The target was large ribosomal subunit protein uL29 from Candidatus Roizmanbacteria.

Target sequence: MRKIINEIKKKSITELENETVNLRNELAKLKLESAVNQVKDTNIIMKKRKELAVVLTILGQKKEIEKINNLNETS

Starting binder sequence: DDEEVFEEPSVRPFRRPIRRFRRAVRKIRRSLRRVLARGGDPAALRALRRRLDRVKEAFEDALAEAADRADEAQ

Modelled complex:
């Protein structure tokens, strides 16, 4: 997880927003495939959930900091 | 909305760090708006910047710990 966190920190807000869309779509697809086959592949689904959680966490941090920086710059 | 992602046990360790960070930043934003409305006192702005830096540092520490716990949940 720490290696993934370091890579995600380098990405822009726009890149991270796109990644959340991709990860959510992948999770929806995996969940559907698991339900159809009645085989629970918890390893890959759990890995994708961890990635999405990290991306959302860092995206949230970047957005909050951007709001503060924008206030300082325009004032 | 995003809180539902953190309901799963494998990623629950991230829930508290991000909630705490968002709460602390909201307080800082409110204080910043008040300081700016009163003319943007430089000392007050510097104090808010230092407070934000501390909040960011605490978040980074908590994020690293949460990542370690999430890896152990495998």

All structures and outcomes described here were computed predictions, and none was measured in an experiment.

The first variant, F6H in the binder's first helix, left predicted binding unchanged. F6 had rested against target A53, whereas the histidine found no lasting partner. Binder D2 also lost its salt bridge to target R24, and binder V5 left target L52 and A53. Gains along the third helix, including a salt bridge from binder D71 to target K50, may have offset these losses. The starting design was retained.

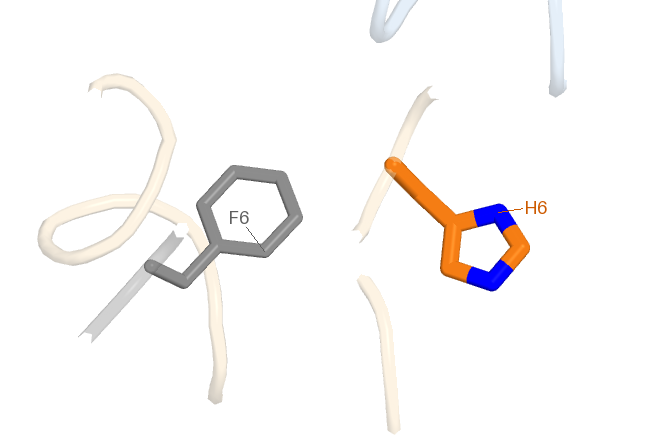
F6H with the old binder laid onto the new pose, the old side chain gray and the new one orange; target residues, blue in close-ups, are too distant to appear here. Here and below, any dashes link polar atoms that lie close in one sampled model; the discussion ignores those that don't recur across predictions.

F14T+K56V, in the second and third helices, scored below the starting design. Binder F14 had covered target A53 and V54, and binder K56 had lain against target I65. The variant could not be placed reliably on the target. Both replacements are shorter and β-branched, so lost packing or less stable helices were plausible causes, but their effects could not be separated. Neither was kept.

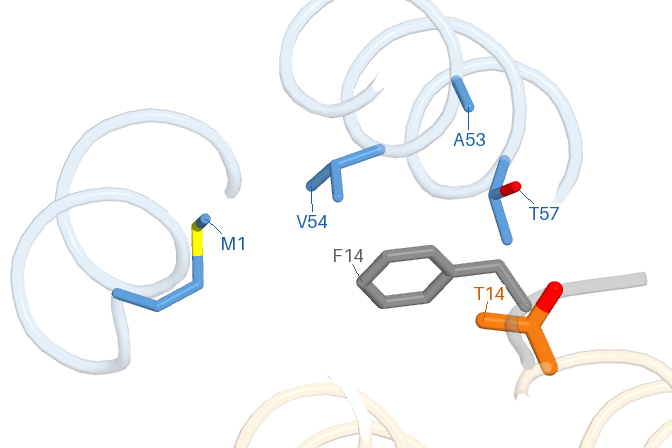
F14T, shown with target M1, A53, V54 and T57.

E72A, near the end of the third helix, was predicted to be neutral. Neither glutamate nor alanine made a persistent contact with the target, which suggested that this charge mattered little to the interface. E72 was retained.

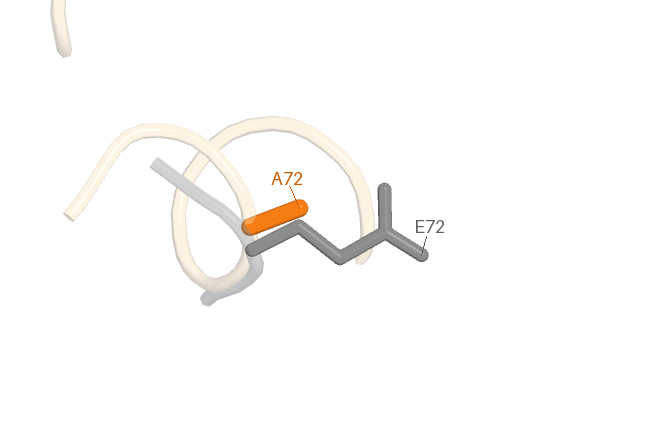
E72A, with no target residue near enough to be drawn.

With F6I+A64Q, the modelled interaction became weaker. In the starting design, binder F6 had met target A53, while A64 in the binder's third helix had only grazed target R2. No dependable binding geometry emerged for the variant, so it was unclear whether the lost ring, the larger side chain at position 64 or both were responsible. The pair was dropped.

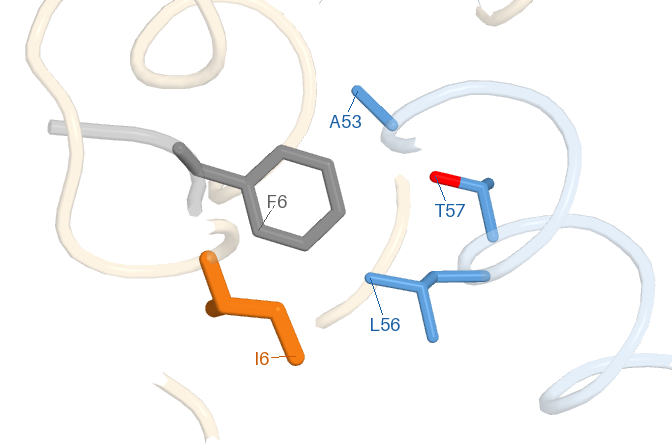
F6I, shown with target A53, L56 and T57.

F14W was disfavored by the calculation and was discarded. The binder's phenylalanine had fitted against the small hydrophobic side chains of target A53 and V54, and with tryptophan the binder's placement became uncertain. Because the mutation preserved aromatic character, the site appeared to be sensitive to size and shape, with the indole perhaps too bulky for it.

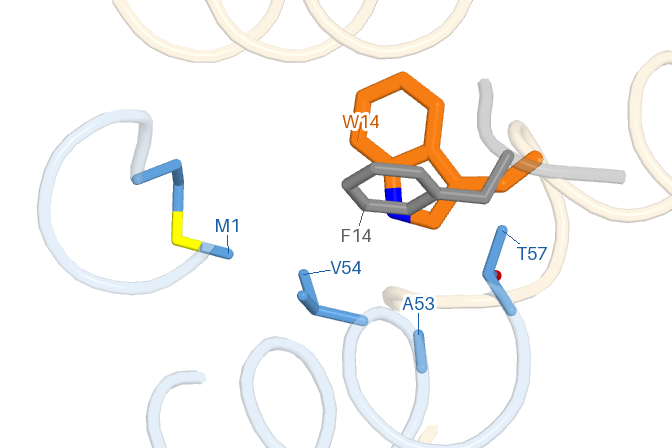
F14W laid onto the earlier design's pose, with target M1, A53, V54 and T57.

R49I+A67S, both in the third helix, reduced predicted binding. Binder R49 had only brushed target N72, and binder A67 had sat against target M1. The variant gave no trustworthy complex from which to read new contacts. A hydroxyl beside the hydrophobic methionine may have been unfavorable, but so may the exchange of arginine for a β-branched residue. The starting design remained the best so far.

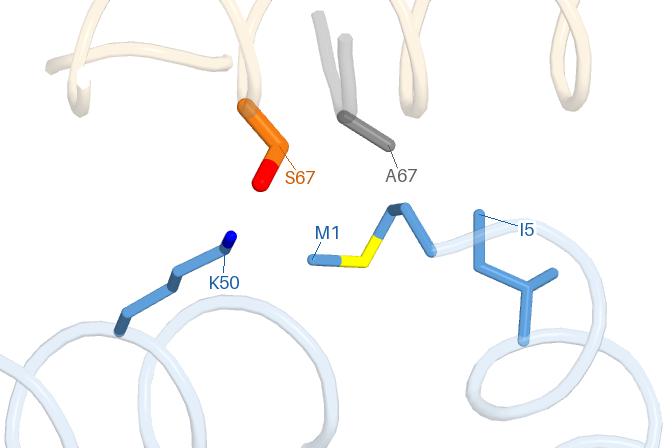
A67S, shown with target M1, I5 and K50.

E60D, in the third helix, improved predicted binding. Aspartate preserved the salt bridge that glutamate had made with target K9, using a side chain one methylene shorter, and binder R22 gained a salt bridge to target E64. The shorter link may have let the helices settle differently against the target, although the contacts did not establish this. The variant became the best design so far.

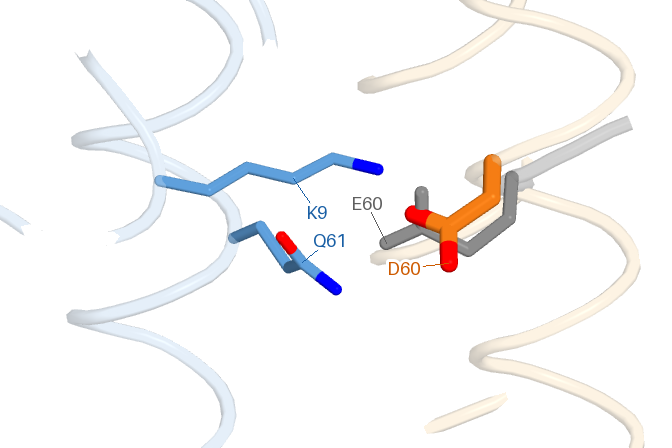
E60D, shown with target K9 and Q61.

On that background, F6Y made the modelled interaction stronger. Where phenylalanine had leaned on target A53, tyrosine formed a hydrogen bond with target T57. The salt bridge from binder E8 to target R49 was regained, while binder V11 lost contact with R49 and binder L63 with T57. Tyrosine's hydroxyl probably supplied a polar anchor at a reach that the shorter histidine had not matched. F6Y was carried forward with E60D.

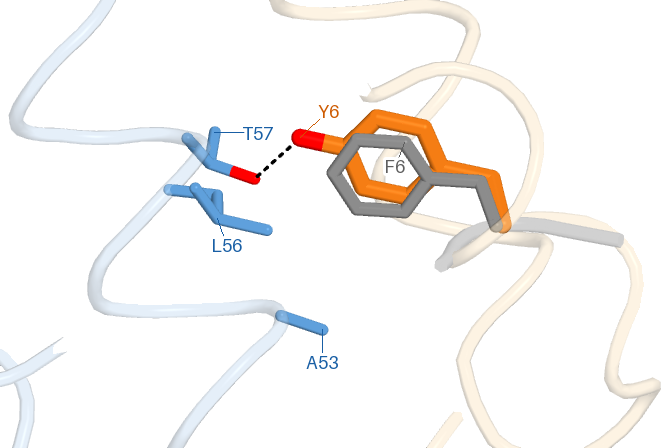
F6Y, shown with target A53, L56 and T57.

S10E+K56Q scored far below the best design so far. S10, in the loop after the binder's first helix, had touched target M46, but the glutamate lay against target R49, L52 and A53 in a shifted binding arrangement. Binder Q56 still met target I65, as the lysine had.

In the shifted complex, binder Y6 exchanged its hydrogen bond to target T57 for one to the backbone of target G60. Binder E8 lost its salt bridge to target R49, and binder V11 left target K50. Binder D2 paired with target K67 but also came close to the like charge of target E64. This rearrangement probably accounted for the drop, though it could not be assigned to either mutation. The pair was rejected.

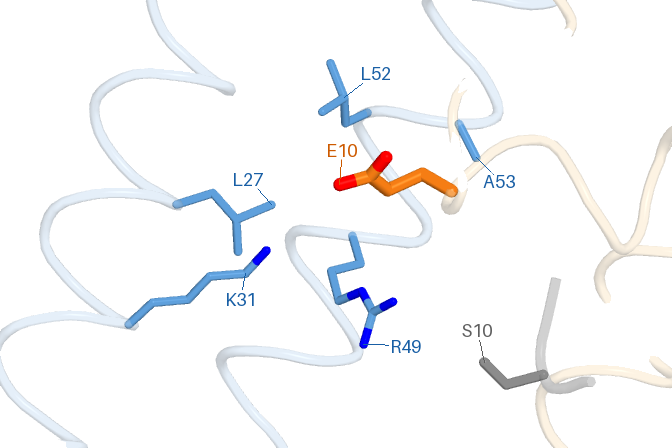
S10E with the old binder laid onto the new pose, shown with target L27, K31, R49, L52 and A53.

D1S+S31A was predicted to be beneficial. At the binder's N-terminus, aspartate had had no stable partner, and serine made only glancing contact with target R24. Position 31 in the second helix had no regular target contact before or after. Binder Y6, however, gained a hydrogen bond to the backbone of target T57. Alanine's greater helix propensity may have helped, but direct contacts explained little and neither mutation was tested alone. Both joined the best design so far.

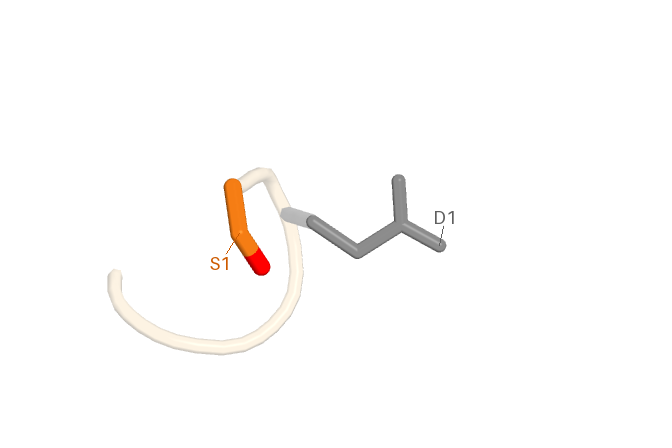
D1S, with no target residue near enough to be drawn.

S10E on its own left predicted binding unchanged. The serine had only skimmed target M46 and K50, whereas glutamate lay against both and formed a salt bridge with target R49. Binder E4 also paired with target R24, and binder R29 with target E64, but binder E8 lost its bridge to R49. One loop carboxylate seemed to have replaced another, which may have limited any benefit. S10 was retained.

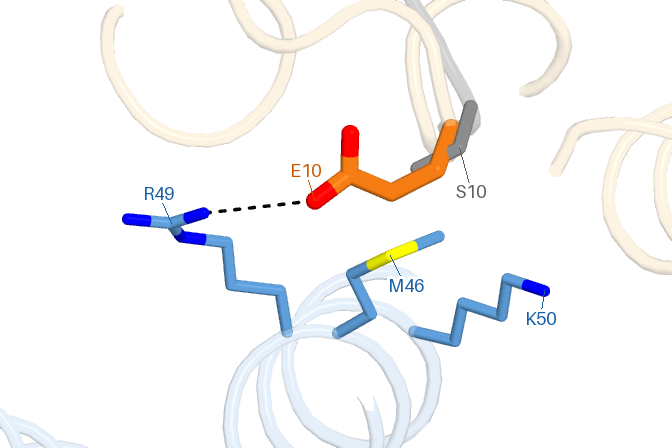
S10E, shown with target M46, R49 and K50.

E8N, in the same loop, was predicted to be strongly deleterious. Binder E8 had both lain along target R49 and formed a salt bridge with it, and the asparagine variant had no well-defined position on the target. Asparagine is shorter and uncharged, so the result suggested that the charge, the reach or both were needed opposite this arginine. E8 stayed.

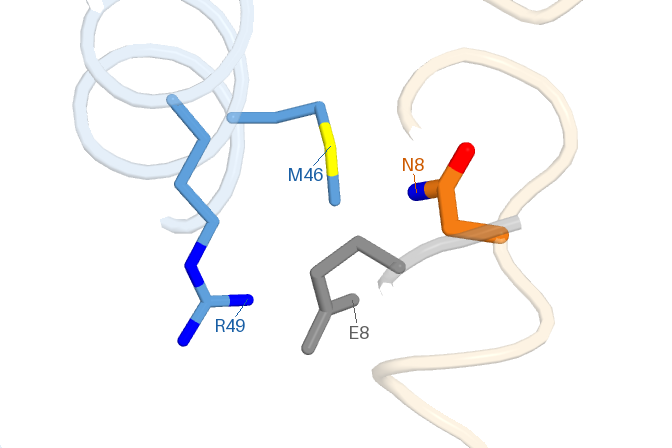
E8N laid onto the earlier design's pose, with target M46 and R49.

F59H, in the third helix, made the modelled interaction much weaker. Phenylalanine had spanned target T57 and Q61, but histidine reached only Q61, and binder I18 lost contact with target G60. New contacts from binder R29 to target E64 and from binder L36 to target L71 did not compensate. The smaller, more polar ring was probably a poor substitute in this packed part of the interface, and it was not kept.

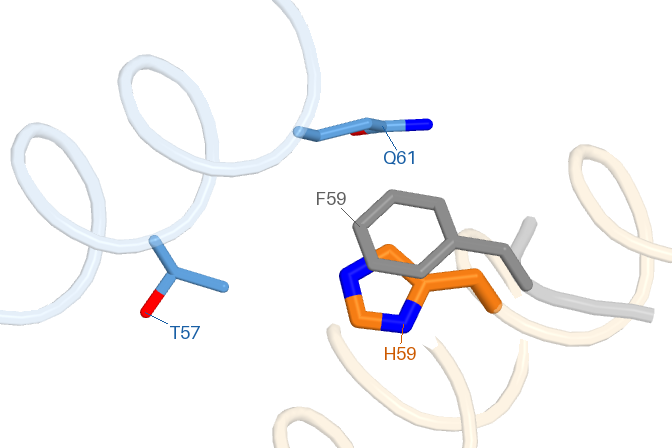
F59H, shown with target T57 and Q61.

V25A, in the second helix, scored above the best design so far. Valine had touched target E64 and I68, while alanine kept only E64. Binder I28 now met target I68, and binder R29 gained a salt bridge to target E64. Removing the branched side chain may have made room for these neighbors, and alanine also suits a helix better than valine does. V25A was carried forward.

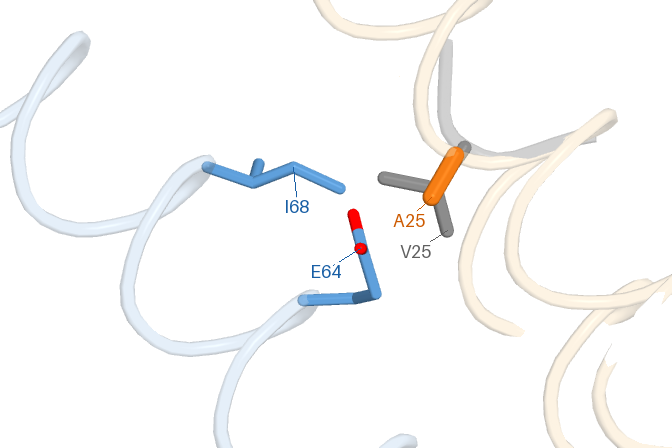
V25A, shown with target E64 and I68.

S10E, repeated on the design containing V25A, was predicted to be neutral. Glutamate again turned the serine's marginal contacts with target M46 and K50 into closer packing and added a salt bridge to target R49. This time binder E8 kept its own bridge, while binder Y6 gained contact with target A53 and binder V11 with R49. The contacts did not explain why these additions brought no benefit. The mutation was not adopted.

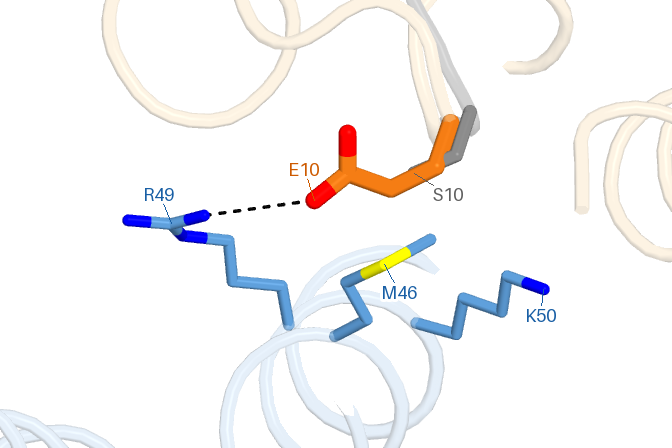
S10E, shown with target M46, R49 and K50.

F59L reduced predicted binding. Like histidine, leucine kept the contact with target Q61 and lost the one with target T57. Binder I18 moved against T57, and binder Y6 and V11 picked up target A53 and R49, respectively, but binder F14 lost target M1. Hydrophobicity alone therefore seemed insufficient at position 59, where the broad phenyl ring had spanned a turn of the target helix. F59 was retained.

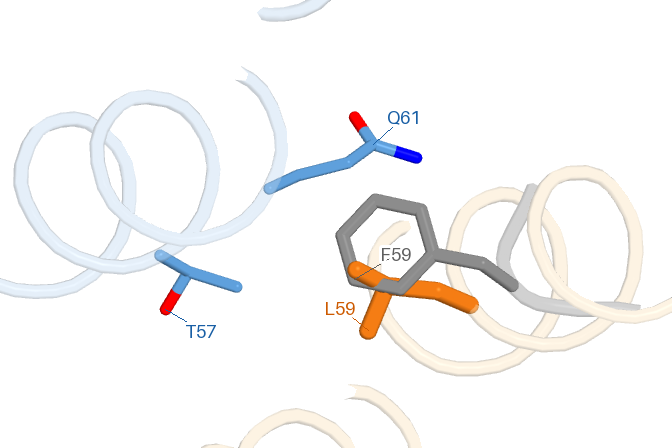
F59L, shown with target T57 and Q61.

K56Q alone scored level with the best design so far and was not taken forward. Glutamine lay against target I65 just as lysine had, suggesting that this contact depended on the side chain's aliphatic portion more than its charge. S10E and K56Q had thus each been neutral alone despite their large predicted penalty together. The single mutations were made on later backgrounds, so either the combination or the background could have caused the difference.

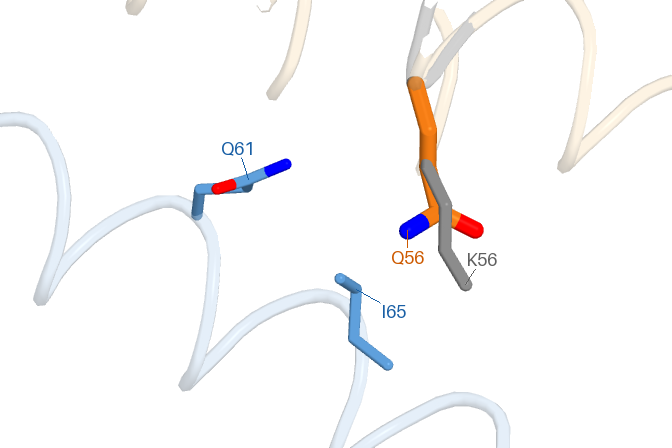
K56Q, shown with target Q61 and I65.

L45I, near the start of the third helix, was neither favored nor disfavored by the calculation. Leucine had only just reached target N72, and isoleucine made no sustained contact. The position was probably too peripheral for this conservative change to matter, and L45 was retained.

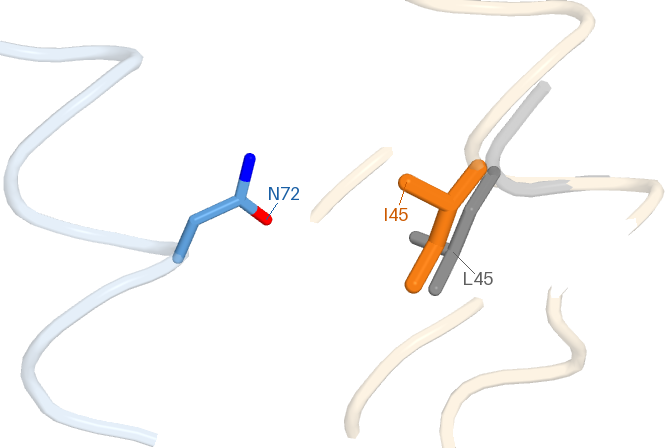
L45I, shown with target N72.

The best design overall carried D1S+F6Y+V25A+S31A+E60D. Its predicted binding was far better than that of the starting design, and its interface was modelled with confidence.

Final binder sequence: SDEEVYEEPSVRPFRRPIRRFRRAARKIRRALRRVLARGGDPAALRALRRRLDRVKEAFDDALAEAADRADEAQ

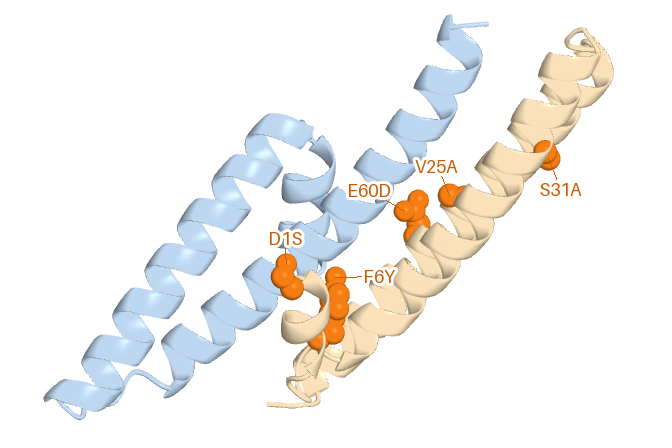
The whole final complex, with the target pale blue, the binder pale orange and the side chains that differ from the start as orange spheres.

Taken together, the predictions favored a binder that laid hydrophobic side chains along the target helix running from M46 to L71. Binder F14 covered target M1 and V54, and binder F59 spanned target T57 and Q61, with phenylalanine preferred over every single substitution tried at those sites. Further packing came from binder V5 and V11 around target A53, binder F21 at target Q61, E64 and I65, binder I28 and L52 at target I68, binder L32 at target L71, and binder L63 at target I5 and I58, although these positions were never mutated. The calculation also preferred tyrosine at binder position 6, hydrogen bonded to target T57, and a small alanine at position 25.

Around this packing, the predictions favored complementary charges, notably glutamate at binder position 8 opposite target R49 and aspartate at position 60 opposite target K9. Binder D2, R29 and D68 added modelled salt bridges to target R24, E64 and R2, respectively. Single changes at binder positions 10, 45, 56 and 72 were tolerated without predicted gain. The changes to avoid, by these calculations, were asparagine in place of E8, a smaller or more polar residue at 59, tryptophan at 14, and the disfavored pairs, especially S10E+K56Q, which displaced the binder from its contacts with the target's T57 and K50.